The binder, a 125-residue nanobody (VHH), covered a surface of helices and adjoining loops on the UBC core domain of human ubiquitin-conjugating enzyme E2 U. This surface combined aliphatic and aromatic side chains with polar and charged ones.

Target sequence: RAYLLLHRDFCDLKENNYKGITAKPVSEDMMEWEVEIEGLQNSVWQGLVFQLTIHFTSEYNYAPPVVKFITIPFHPNVDPHTGQPCIDFLDNPEKWNTNYTLSSILLALQVMLSNPVLENPVNLEAARILVKDESLYRTILRLFNRPLQM

Starting binder sequence: AVQLQASGGGFVQPGGSLRLSCAASGFTFSNYPMGWFRQAPGKEREFVSAITASRGNTYYADSVKGRFTISRDNSKNTVYLQMNSLRAEDTATYYCAATLDPRPGDLRPSGVLYWGQGTQVTVSS

All structures and binding outcomes were computed, and none was checked by experiment. Residues were numbered sequentially along each chain, not by an antibody scheme. Each mutant was made from, and compared with, the best design so far, called the working design.

The first mutant combined N31L in CDR1 with L113F in CDR3. Binder Asn31 had rested against target Tyr18 and Leu107, while Leu113 had grazed target Val111. Predicted affinity was sharply lowered relative to the starting design. No reliable binding pose emerged, so neither mutation could be blamed individually.

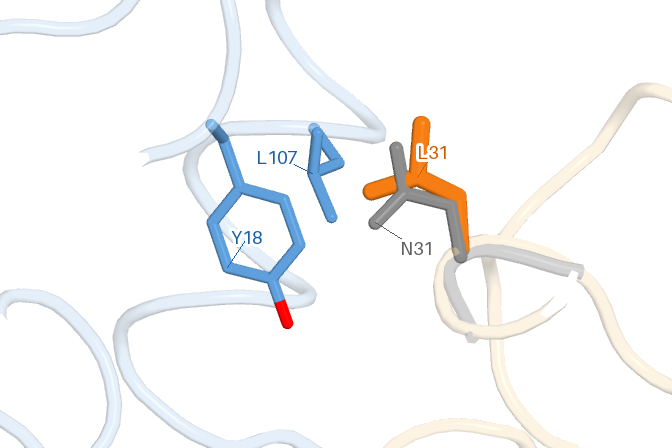
N31L with target Tyr18 and Leu107, the old binder overlaid on the new pose, showing the old side chain in gray, the new in orange and target residues in blue. In every panel, a dashed line is a polar contact in that particular model; the text counts only contacts that most of the models share.

F27V and Y114I replaced two aromatic binder residues. Phe27 in CDR1 had brushed target Leu40 and Val111, and Tyr114 in CDR3 had leaned on that same valine. The computed change in binding was a decrease. The binder could not be placed with confidence, perhaps because smaller, β-branched side chains supported its loops less well.

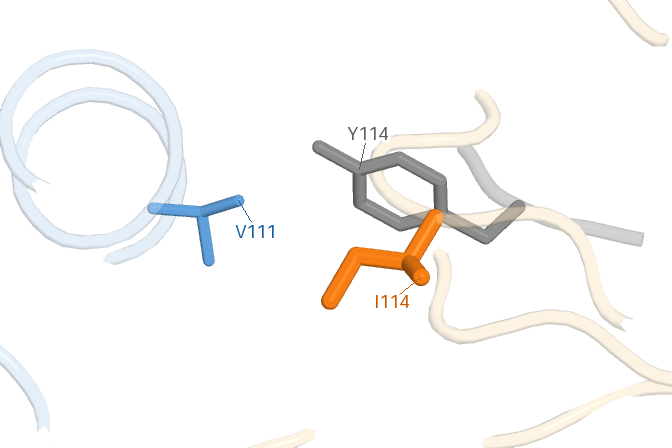
Y114I with target Val111.

N31S shortened the side chain lying against target Tyr18 and Leu107, and R103N removed a CDR3 charge that had no persistent partner. Computationally, this mutant bound very unfavorably compared with the working design. Its pose was uncertain, but keeping position 31 polar was evidently not enough in this combination.

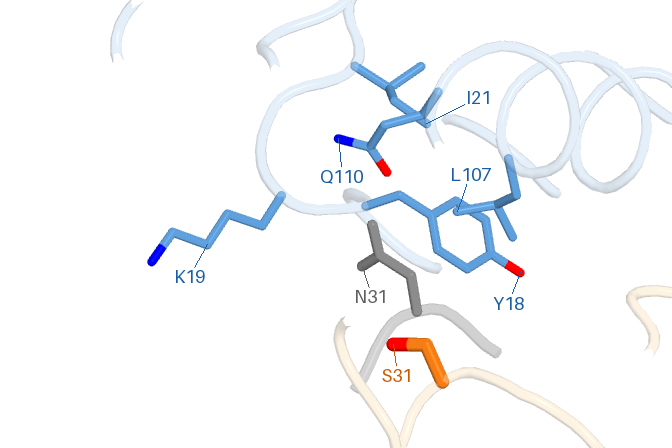
N31S with target Tyr18, Lys19, Ile21, Leu107 and Gln110.

F27M, N31I and L113I altered binder Asn31, beside target Tyr18 and Leu107, and two residues in glancing contact with target Val111. The mutant was predicted to engage the target far less strongly than the working design did. No dependable interface was available to explain the loss, and the starting sequence remained the working design.

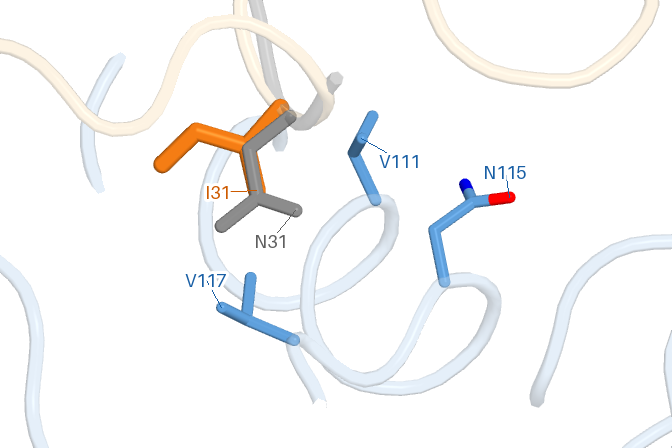
N31I with target Val111, Asn115 and Val117, the old binder overlaid on the new pose.

Y32F was paired with G111N. In CDR1, Tyr32 had packed against target Leu107 and hydrogen-bonded to its backbone, while Gly111 in CDR3 had scarcely reached target Tyr100. The mutant was expected to bind much more tightly, and it became the working design. Phe32 gave up the hydrogen bond but lay against both Leu107 and Val111 of the target, and Asn111 hydrogen-bonded to target Asn97. Broader hydrophobic packing, the new polar contact or both could have contributed.

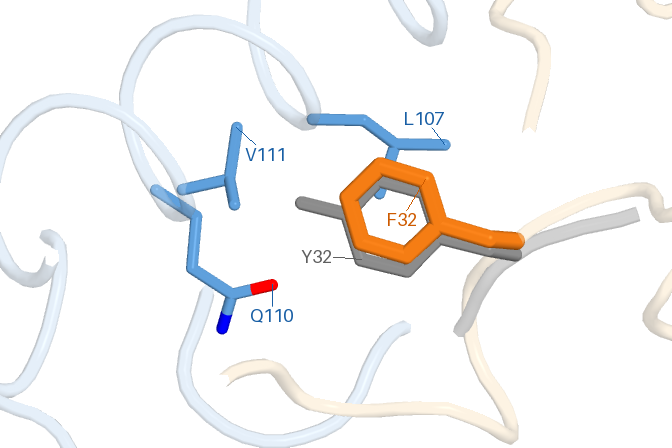
Y32F with target Leu107, Gln110 and Val111.

F32Y alone returned the hydroxyl to the ring that lay on target Leu107 and Val111. Modelled affinity fell steeply relative to the working design, and the pose became unreliable. Phenylalanine therefore appeared important in this background, where binder Asn111 did not suffice to hold the interface.

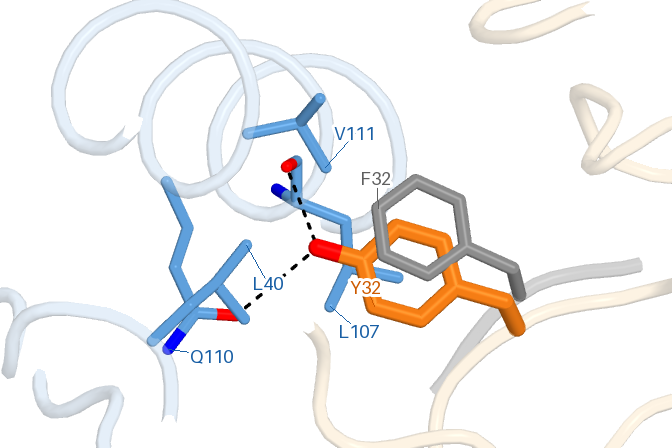
F32Y with target Leu40, Leu107, Gln110 and Val111.

F32Y was next combined with S54G in CDR2. Phe32 had contacted target Leu107 and Val111, and Ser54 had touched and hydrogen-bonded to target Asn16. The result was a decrease in predicted binding. Tyr32 kept the ring contacts and bonded to the Leu107 backbone, but Gly54 made no lasting contact. CDR3 gained contacts with target Asn97 and Asn99, whereas binder Val2 lost its bond to target Asn115, and Thr28 and Asn31 lost contacts with target Lys19. The binder may have shifted toward its CDR3 side at a net cost.

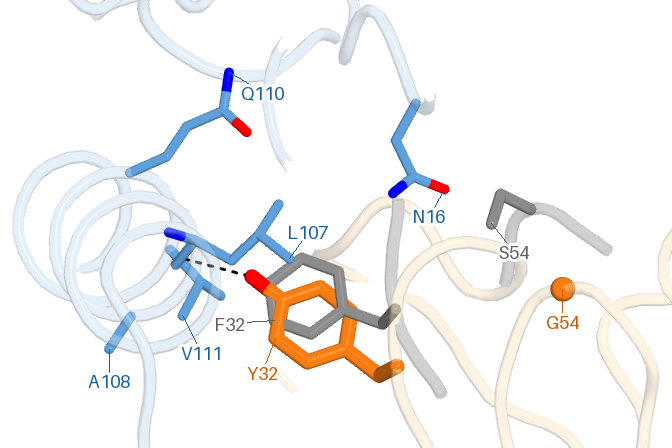
F32Y and S54G with target Asn16, Leu107, Ala108, Gln110 and Val111.

Another mutant joined F32Y to R55K and D101L. Phe32 had lain on target Leu107 and Val111, Arg55 in CDR2 had formed a salt bridge with target Glu15, and Asp101 in CDR3 had hydrogen-bonded to target Asn99. In the computation it bound favorably compared with the working design, and all three mutations were carried forward. Tyr32 retained the packing and hydrogen-bonded to target Gln110 and the backbones of Leu107 and Val111. Lys55 kept the salt bridge and also lay along Glu15. Leu101 settled against target Asn99 and Tyr100, while binder Leu100 lost its contact with that tyrosine. Because F32Y alone had been unfavorable, one or both companion mutations probably compensated, perhaps by seating the binder so that the hydroxyl found partners.

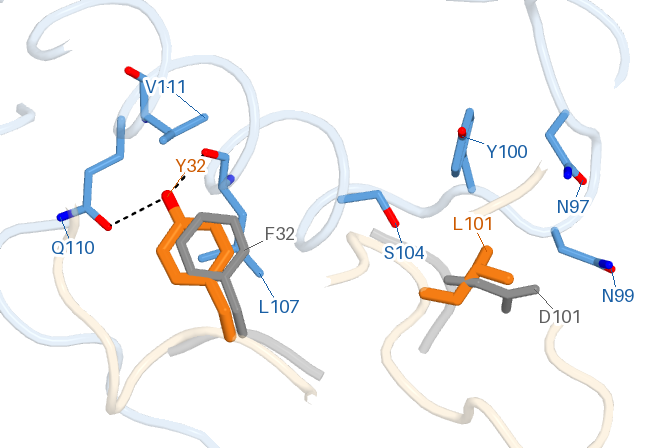
F32Y and D101L with target residues including Asn99, Tyr100, Leu107, Gln110 and Val111.

N111D changed a CDR3 residue that by then only skimmed target Asn97. The modelled mutant engaged the target more strongly than the working design did, and replaced it. Asp111 hydrogen-bonded to Asn97, plausibly because a carboxylate accepts a bond from an amide more strongly than a neutral side chain does.

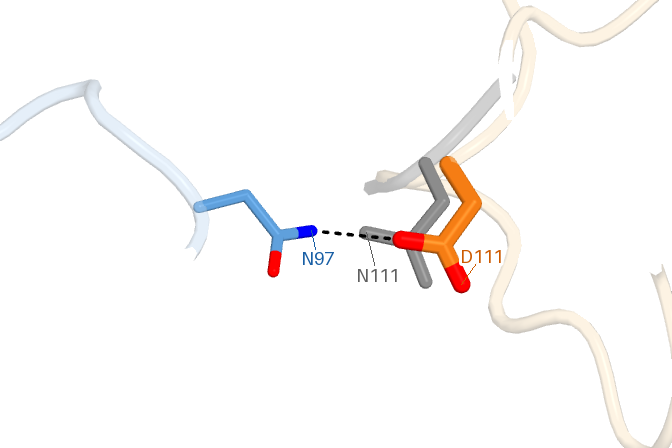
N111D with target Asn97.

Y32F was then paired with V112P. Tyr32 had bonded to target Gln110 and the backbones of Leu107 and Val111, whereas Val112 in CDR3 had no regular contact. The mutant was expected to bind less tightly than the working design. Phe32 preserved the packing without the hydrogen bonds, and Pro112 likewise found no partner. The missing bonds offered a likely reason, although proline might also have distorted CDR3.

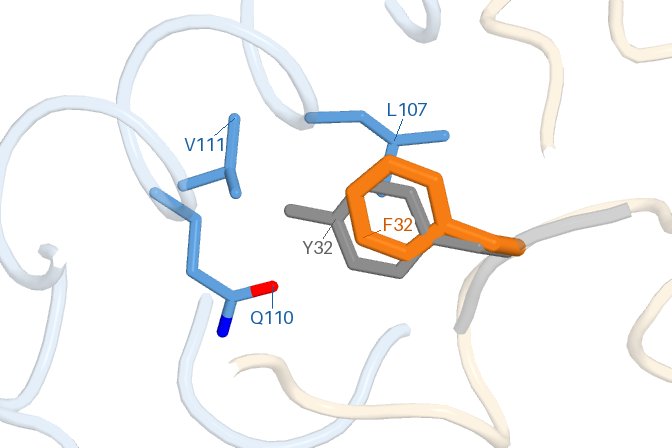
Y32F with target Leu107, Gln110 and Val111.

N31I and Y32N changed adjacent CDR1 residues. Asn31 had nestled against target Tyr18, Lys19 and Leu107, bonding to Gln110 and the Lys19 backbone, while Tyr32 had engaged target Leu107, Gln110 and Val111. Predicted affinity was greatly lowered, and no trustworthy pose remained. Losing both the amide at 31 and the ring at 32 probably dismantled a closely fitted set of contacts.

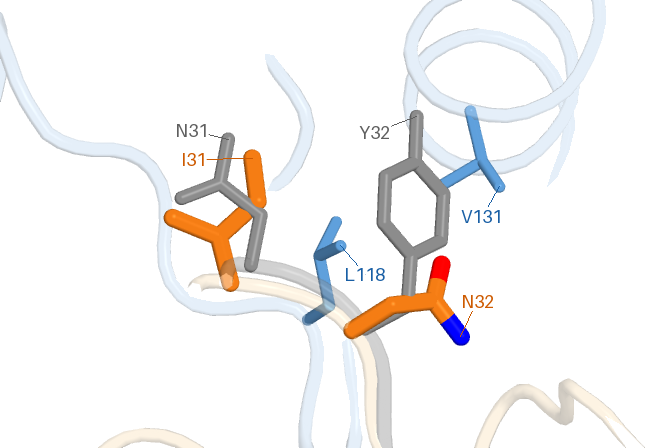
N31I and Y32N with target Leu118 and Val131, the old binder overlaid on the new pose.

T28N, S54Y and P102L spanned all three CDRs. Thr28 had rested on target Lys19, Ser54 had bonded to target Asn16, and Pro102 had lightly touched target Tyr18, Thr101, Ser103 and Ser104. Computed binding showed a large decrease. Bulkier residues at 54 or 102 might have crowded the interface, but the uncertain pose left the cause unresolved.

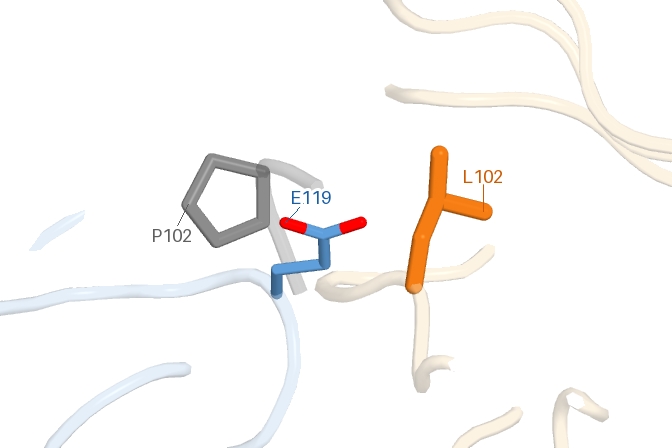
P102L with target Glu119, the old binder overlaid on the new pose.

G26L added a side chain to a CDR1 glycine whose backbone had hydrogen-bonded to target Asn115. Computationally, the mutant bound comparably to the working design, and it was not carried forward. Leu26 made the same bond, presumably because this main-chain contact needed no particular side chain.

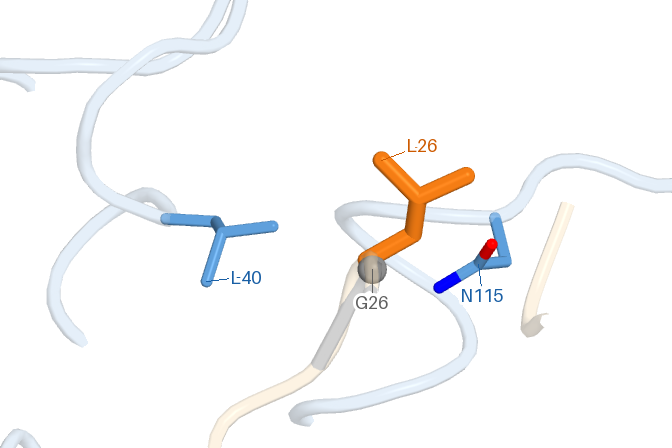
G26L with target Leu40 and Asn115.

G26S and N31M altered that glycine beside target Asn115, along with the asparagine bonded to target Lys19 and Gln110. The mutant was predicted to engage the target much more weakly than the working design did. Its placement was unreliable. Since position 26 had tolerated leucine, the likelier cause was Met31, which could not reproduce the amide's hydrogen bonds.

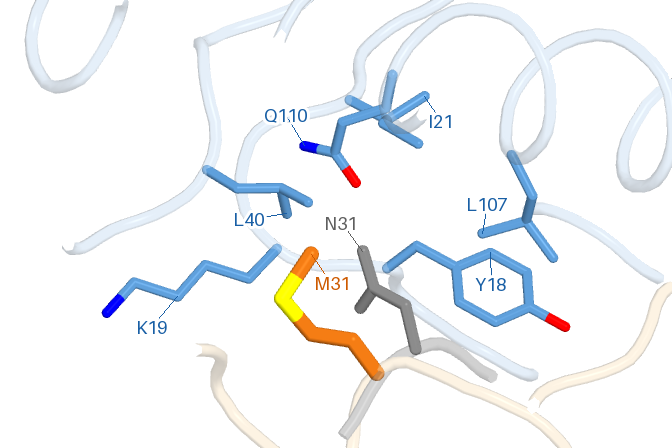
N31M with target Tyr18, Lys19, Ile21, Leu40, Leu107 and Gln110.

The best design overall differed from the start by R55K, D101L and G111D. Its interface was confidently modelled, and its predicted binding was far better than that of the starting binder.

Final binder sequence: AVQLQASGGGFVQPGGSLRLSCAASGFTFSNYPMGWFRQAPGKEREFVSAITASKGNTYYADSVKGRFTISRDNSKNTVYLQMNSLRAEDTATYYCAATLLPRPGDLRPSDVLYWGQGTQVTVSS

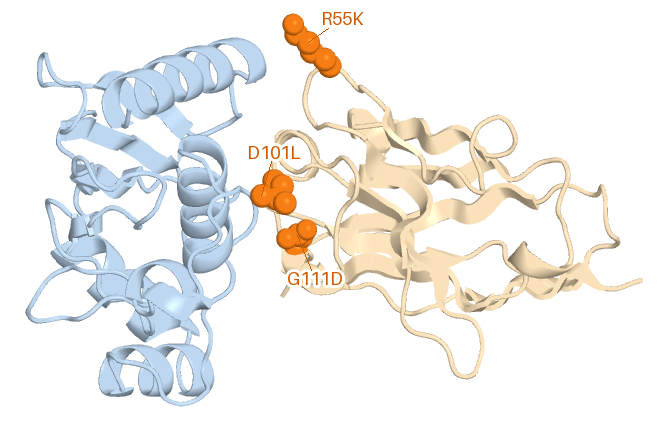
The whole final complex, with the target in pale blue, the binder in pale orange and the side chains changed by R55K, D101L and G111D as orange spheres.

Taken together, the predictions favored a binder that covered the hydrophobic patch around target Leu107 and Val111 and satisfied the polar groups nearby. Binder Leu100, Tyr114 and an aromatic residue at 32 supplied that cover. Phenylalanine was preferred at 32 alongside Arg55 and Asp101, whereas the best design used a hydrogen-bonded tyrosine alongside Lys55 and Leu101. Asparagine appeared to suit position 31, as every mutant that replaced it fared far worse, although each also carried other mutations.

Around this patch, the predictions favored aspartate at binder position 111 facing target Asn97 and, less certainly, leucine at 101 against target Asn99 and Tyr100. In the final model, binder Ser54 bonded to target Asn16 and Arg103 paired with target Asp12, though the Lys55 salt bridge was no longer evident. The binder backbone at positions 1, 2 and 26 held target Asn115. The changes to avoid were combinations that replaced Asn31, stripped aromatic rings from the binding loops, or added bulk at both 54 and 102.